The binder covers a largely helical face of the spotted leaf protein from Medicago truncatula, where hydrophobic side chains lie among lysines and other polar residues. All structures and binding effects described here come from computation, and none is an experimental observation.

Target sequence: MEKILEVAKQTERNRTCMVKVGVTKTMIMVIKKKFKQGNTIGLEEALKITRLLWNEATINNRVKLLVGKNMDFMNLLTWILKIYIDNNNFEMVNEVMPVLKLTIDVVDSNLLRNLNIEFFITFSKQAIKSVLHVLIETCPFGWKPNEDHGSGRSNQTH

Starting binder, a 65-residue minibinder: MSEKKKEFLEKFGLDGFSKEELEEFVDNNSPDELAEKLIERAKEKEGPKDAYRDLFIGIMDVLSE

Here is the predicted structure of the unmutated complex.
Amino acid sequence: MEKILEVAKQTERNRTCMVKVGVTKTMIMVIKKKFKQGNTIGLEEALKITRLLWNEATINNRVKLLVGKNMDFMNLLTWILKIYIDNNNFEMVNEVMPVLKLTIDVVDSNLLRNLNIEFFITFSKQAIKSVLHVLIETCPFGWKPNEDHGSGRSNQTH
Amino acid sequence: MSEKKKEFLEKFGLDGFSKEELEEFVDNNSPDELAEKLIERAKEKEGPKDAYRDLFIGIMDVLSE
């Protein structure tokens, strides 16, 4: 894994060659395996390699065509992401999310439109309460110009 | 407040809610209903074609900050 990561970091031609020989399919299998094993270090390395390859696909149309559509990979990443969100492991959320965003950008626009609706509905429903609770806890509500203070909060306490 | 959280509130029409109103909105609706209501708010002028993509990206941006 470390040697593969070093090769992927070196040049655009290395990344293109890796995609041409099918390393993207291999990385999907490795990500699934490392996640099932609970091997966070190995998973992080696999995600970094994959991010470099998918980033090449967003800026190189020839590579983009070779990567192609992969709904199974989008589903896998979404499943992994949900588990890390549920476990409050935002360090790993930050490792998975860039790969998922790049995967979305690589998928063909017409296919993405048809699959995005169902895919995004499913994920959004799983995470939406968590996001709204984050907004409730962290956003300043009620500071509109005609609300002027912090007095008047009398309460019932039992 | 982060720019991503502000963009989320504005994009989905939540910037007019008080904290208590948002709490009730979350508590009184299922995840299915919440997603549909936020999508409807984002489609105000006839369904942006990527409204669910925007919801998904917004969720990820908020959680990553």
């Amino acid at each position: 894994m470390e040697k593969i990561l070093e090769v992927a970091k070196q040049t655009e031609r290395n990344r293109t060659c890796m995609v041409k020989v099918g390393v993207t399919k291999t990385m999907i299998m490795v990500i699934k395996k490392k996640f099932k094993q609970g091997n966070t270090i190995g998973l992080e390395e696999a995600l970094k390699i994959t991010r470099l390859l998918w980033n090449e696909a967003t800026i190189n149309n020839r590579v983009k065509l070779l990567v192609g559509k992969n709904m199974d990979f989008m589903n896998l990443l979404t499943w992994i992401l949900k588990i890390y969100i549920d476990n409050n492991n935002f360090e790993m959320v930050n490792e998975v999310m860039p790969v998922l965003k790049l995967t979305i950008d690589v998928v063909d626009s017409n296919l993405l439109r048809n699959l995005n609706i169902e895919f995004f509905i499913t994920f959004s429903k799983q995470a939406i309460k968590s996001v709204l609770h984050v907004l409730i806890e962290t956003c300043p509500f009620g500071w509109k110009p005609n609300e002027d203070h912090g007095s008047g909060r009398s309460n019932q306490t039992h | 407040m982060s720019e991503k959280k502000k963009e989320f509130l504005e994009k989905f029409g939540l910037d007019g809610f008080s904290k208590e109103e948002l709490e009730e909105f979350v508590d009184n609706n299922s995840p299915d209903e919440l997603a549909e209501k936020l999508i409807e708010r984002a489609k105000e002028k006839e369904g942006p074609k990527d409204a669910y993509r925007d919801l998904f990206i917004g969720i990820m941006d908020v959680l990553s900050e």

Each mutant is built on and compared with the template, the best design so far. Mutations are always in the binder, and residues of its partner are marked "target".

## F17L+L55A

F17, in a loop, grazes target F141, while L55 in helix 4 rests against target S124. Will F17L+L55A let the binder engage the target more strongly?

Prediction: No, less strongly. The mutant cannot be placed on the target with confidence. Both side chains shrink, which may cost packing, but their effects cannot be separated.

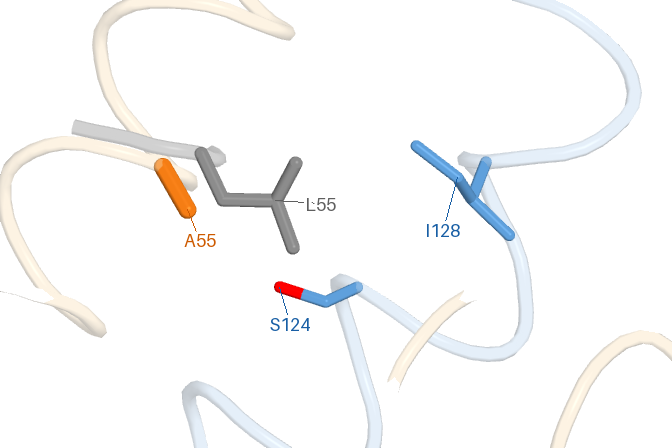
L55A near target S124 and I128, with the old side chain in gray, the new one in orange and target residues in blue. The close-ups each come from a single predicted structure, whose polar contacts are dashed; the description keeps to bonds found in a majority of the models.

## F17I

F17, at the margin of target F141, now changes alone. Does F17I improve binding, or is it a liability?

Prediction: Neither; it's neutral. I17 packs against target F141, so an aromatic ring seems dispensable here. The template stays.

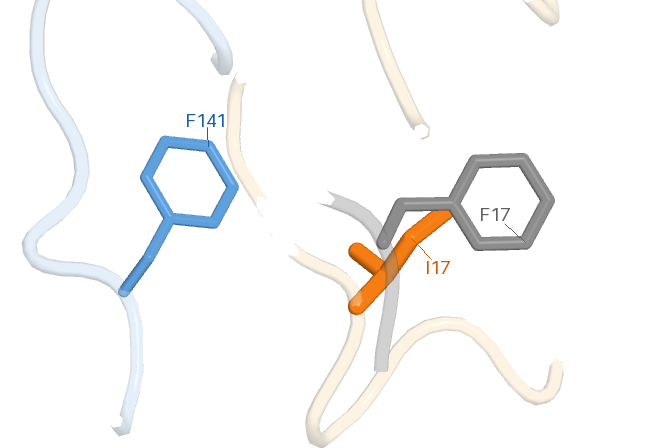
F17I beside target F141.

## L14Y+D15E

Loop residue L14 just reaches target L132, and D15 has no lasting target contact. Is binding stronger or weaker with L14Y+D15E?

Prediction: Weaker. No reliable pose emerges. The larger side chains may disturb the loop, though such sparse contacts explain little.

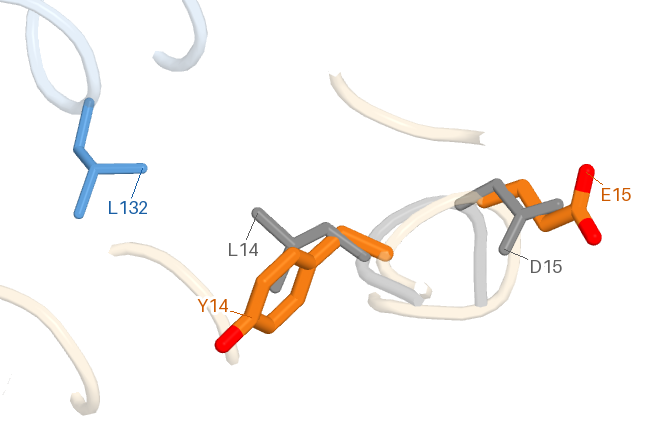
L14Y+D15E near target L132, with the mutant laid onto the template's pose.

## D50K+S64V

In helix 4, D50 makes no steady contact with the target, and S64 lies against target M97. Does D50K+S64V reduce the binder's affinity?

Prediction: No, affinity seems to increase. K50 also lacks a steady partner, and V64 only brushes target V93 and N94. Binder M60 gains packing on target I85, while binder K4 comes near the like charge of target K101. These shifts do not clearly explain the gain. Both mutations enter the template.

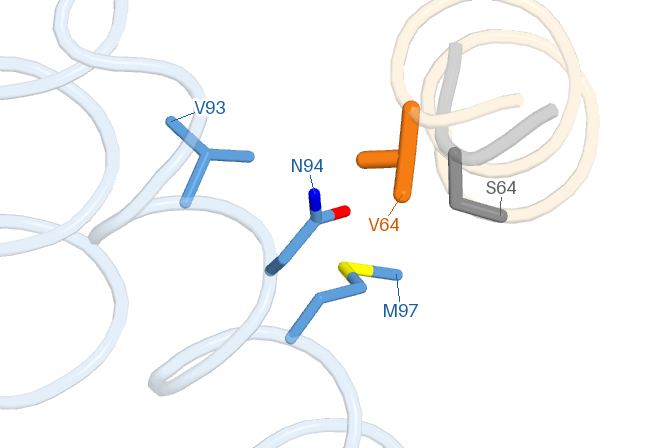
S64V with target V93, N94 and M97.

## K19F+L55I

K19 in helix 2 packs against target I136, and L55 against target S124. Does K19F+L55I impair binding?

Prediction: Yes, binding is severely impaired, and the mutant has no dependable pose. A ring may fit badly at 19, or a β-branched residue at 55. Both mutants that replace L55 fare poorly, but each carries another mutation.

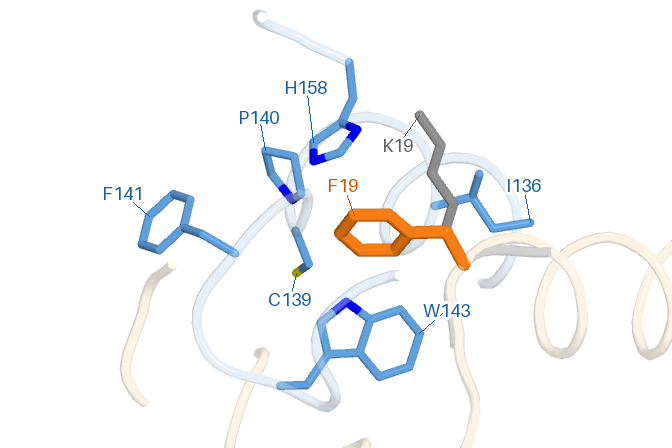
K19F, laid onto the template's pose, near target I136, F141 and W143.

## K49F+F56W

K49 lies along target R113 and I117 and hydrogen-bonds to the R113 backbone. F56 sits among target L100, F119, F120 and F123. What verdict would you give K49F+F56W for binding?

Prediction: Unfavourable; binding goes down. F49 meets target L112, I117 and F120 without the hydrogen bond. W56 extends its reach to target M97, K101 and I104, while binder I57 loses target I104. The larger rings may crowd helix 4, despite touching more of the target.

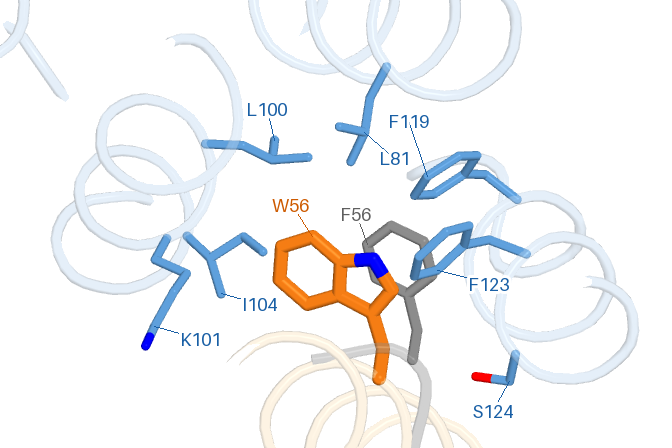
F56W among target L100, K101, I104, F119 and F123.

## E20W

E20 in helix 2 has no regular partner on the target. Will E20W make the binder hold on more strongly?

Prediction: No, about as strongly. W20 finds no partner either, and a hydrophobic ring probably offers little unless it is buried. Binder E21 gains a salt bridge to target K144 and binder I57 loses target I104, with no net benefit.

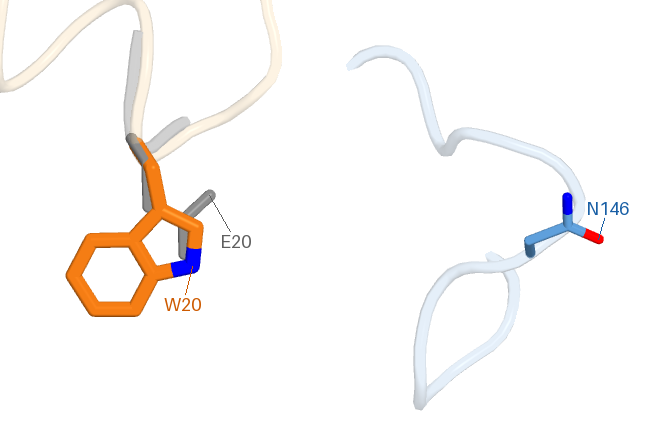
E20W near target N146.

## L22W+L34Q

L22 packs against target I136, and L34 in helix 3 against target I128, K129 and L132. Does L22W+L34Q improve binding, or is it a liability?

Prediction: It's a major liability. The complex can no longer be modelled confidently. Tryptophan may be too bulky, glutamine too polar for this greasy patch, or both.

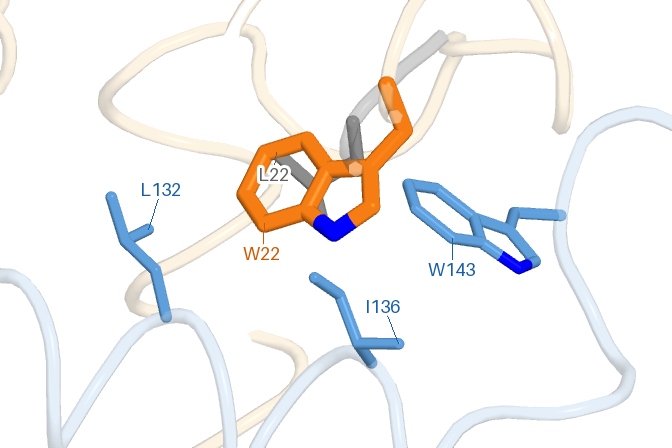
L22W, laid onto the template's pose, near target L132, I136 and W143.

## L38F

L38 in helix 3 touches target I128. Which word fits binding with L38F, stronger or weaker?

Prediction: Weaker. F38 keeps target I128 and adds L132. Elsewhere, binder M1 and V64 gain target W143 and M97 respectively, and binder K5 loses target C139. A rigid ring may fit this spot less comfortably than an aliphatic chain.

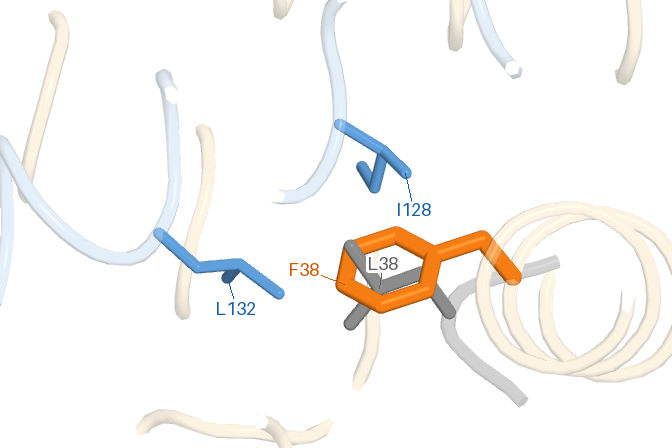
L38F against target I128 and L132.

## R53I

R53 in helix 4 lies against target I104 and F120. Does R53I reduce affinity for the target?

Prediction: No, affinity seems to increase greatly. I53 retains these contacts and adds target I117. Binder F56 gains target I85, binder K5 shifts from target C139 to V134 and T138, and binder I57 loses target I104. Isoleucine probably suits this hydrophobic patch because it packs without bringing a charge that needs water. R53I joins the template.

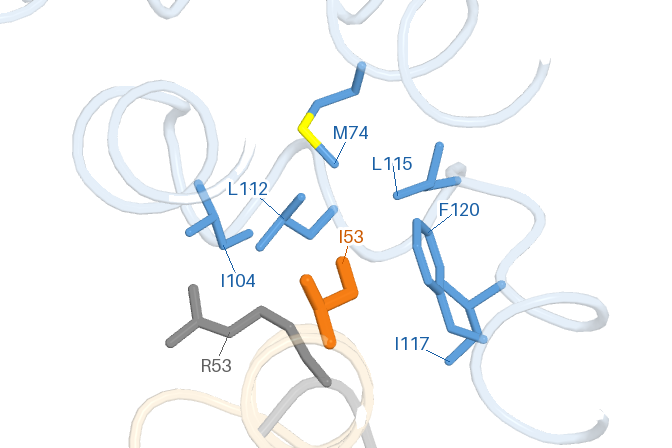
R53I among target I104, L112, I117 and F120.

## L9H+D27K

L9 in helix 1 packs on target L135 and C139, while D27 skims target H133. Does L9H+D27K impair binding?

Prediction: No; binding is left intact. H9 keeps leucine's partners and adds target W143, K27 makes no steady contact, and binder F8 gains target V131. Both positions appear tolerant, unless their effects cancel. The template is unchanged.

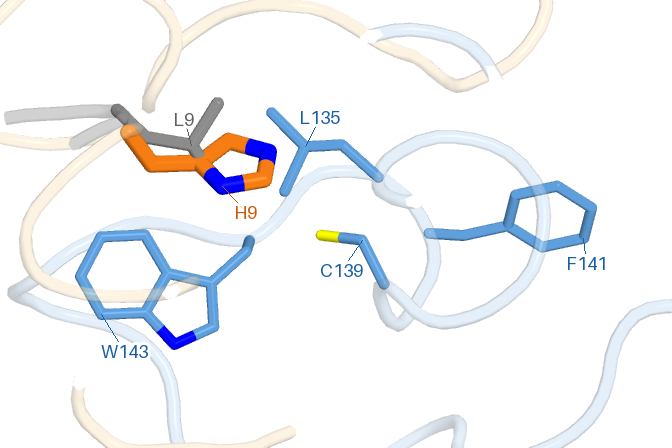
L9H with target L135, C139 and W143.

## K49E+M60Y

K49 packs on target R113 and I117, and hydrogen-bonds to the backbone of target R113 and L115. M60 sits among target I85, F90, M97 and F123. What is your verdict on K49E+M60Y?

Prediction: Favourable; binding goes up. E49 gives up the hydrogen bonds but packs on target L112, R113 and I117. Y60 meets target F90, V93 and M97 and hydrogen-bonds to target N94. Some contacts disappear, including that of binder I53 with target I117. Glutamate may suit the positive target R113, and tyrosine offers packing plus a hydroxyl, but neither is tested alone. The template takes both.

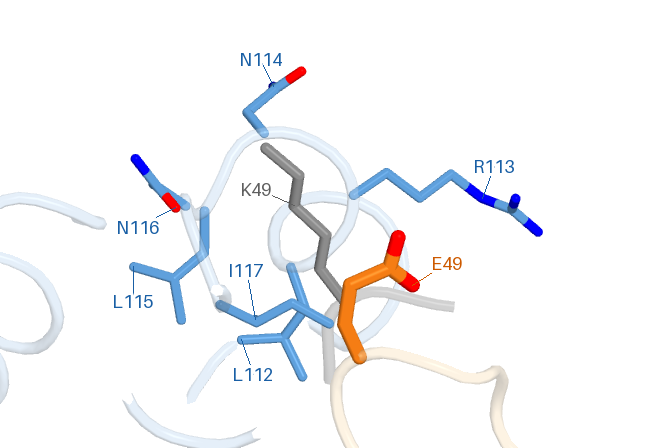
K49E beside target L112, R113, L115 and I117.

## S18T+V62F

Loop residue S18 lightly touches target F141 and R153, and V62 packs on target V131 and V134. Will S18T+V62F bring stronger engagement?

Prediction: No, much weaker. T18 still grazes target F141, while F62 trades target V134 for L135. Binder K50 gains a salt bridge to target D105, but binder V26 and L38 lose target K129 and I128 respectively. The ring may force the binder to shift, though S18T could contribute.

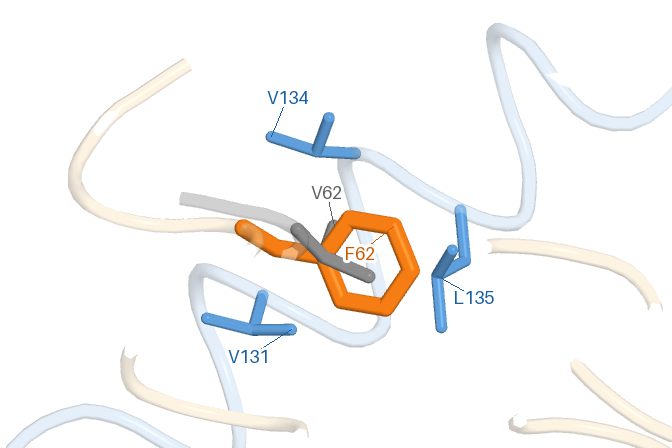
V62F with target V131, V134 and L135.

## E20Q+S30E

E20 now brushes target Q156, and loop residue S30 barely reaches target K129. Is E20Q+S30E an improvement for binding, or a liability?

Prediction: Neither; it's neutral. Neither new side chain holds a target contact, and binder N29 loses its backbone hydrogen bond to target K129. Both sites probably lie too far out to matter much.

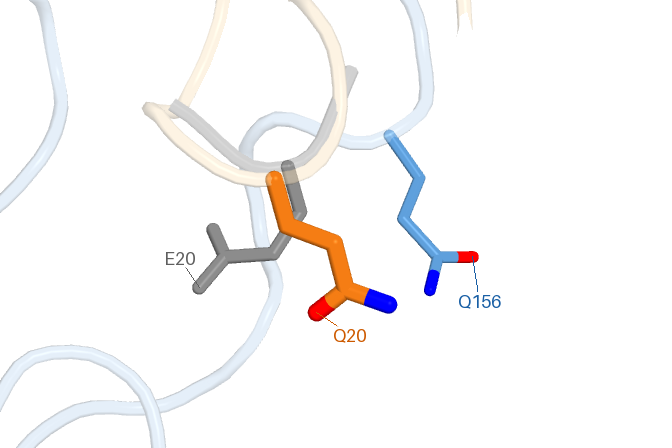
E20Q near target Q156.

## I59Y

I59 in helix 4 packs against target S124, I128 and V131. Is binding stronger or weaker with I59Y?

Prediction: Weaker. Y59 adds target F123 and A127 and a hydrogen bond to the target S124 backbone, yet binder M1, A35 and Y60 lose target C139, K125 and F90 respectively. Tyrosine may be too large for this central site, loosening the fit elsewhere.

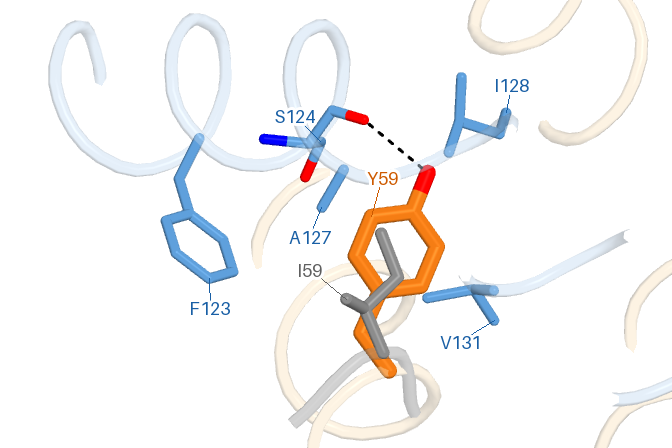
I59Y among target F123, S124, A127, I128 and V131.

## L38M+E46Y

L38 rests on target I128, and loop residue E46 grazes target S109. Does L38M+E46Y reduce affinity?

Prediction: No, affinity seems steady. M38 adds target L132, and Y46 packs on target S109 and makes a backbone hydrogen bond to target R113. Losses elsewhere, including binder I59 on target I128, may offset this. Flexible methionine perhaps fits where phenylalanine struggles. The template stays.

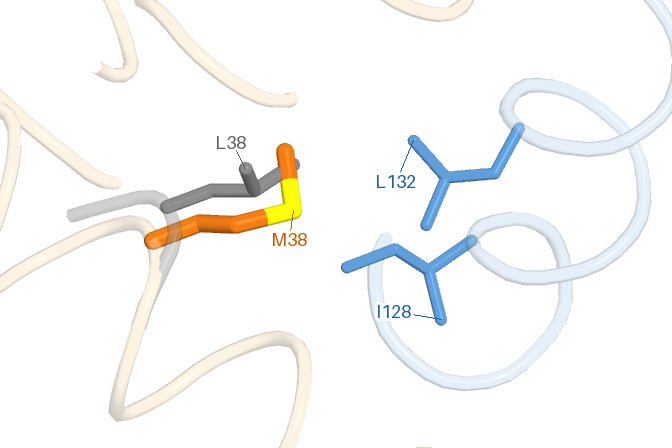
L38M against target I128 and L132.

## The best design

The best design carries K49E+D50K+R53I+M60Y+S64V, all in helix 4. It is predicted to bind far better than the starting binder, with a confidently modelled interface.

Final binder: MSEKKKEFLEKFGLDGFSKEELEEFVDNNSPDELAEKLIERAKEKEGPEKAYIDLFIGIYDVLVE

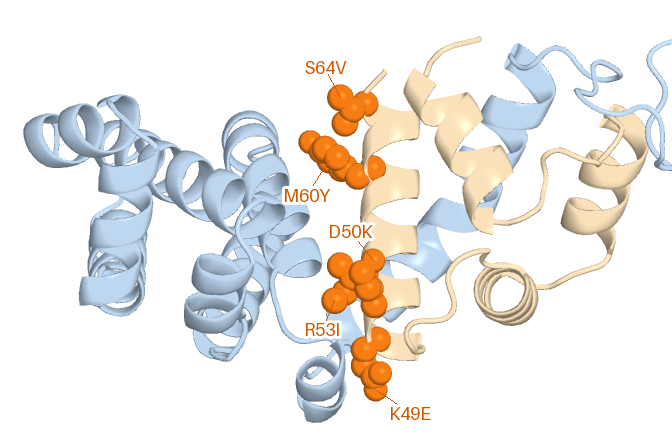
The whole final complex, with the target in pale blue, the binder in pale orange and side chains that differ from the start as orange spheres.

## What this target wants

The predictions favor a closely fitted hydrophobic face on helix 4. Binder I53, the clearest single gain, covers target I104 and F120. Binder F56 sits among target L100, F119, F120 and F123, and the aliphatic I59 and V62 meet target V131. Binder L22, L34 and L38 extend the interface over target I128, L132 and I136, and L55 on target S124 appears worth keeping.

Around this core, the modelled complex has salt bridges from binder D32 to target K125 and from binder D61 to target K101. It also has a hydrogen bond from binder Y60 to target N94. K49E+M60Y and D50K+S64V are favored as pairs, while binder positions 17 and 20 accept substitutions made alone with little effect.

The predictions argue against aromatic rings at binder positions 38 and 59. Less certainly, because these come from paired mutations, they discourage larger rings at 22, 56 and 62 and a polar residue at 34. On this surface, fit and matching chemistry appear to matter more than added contacts.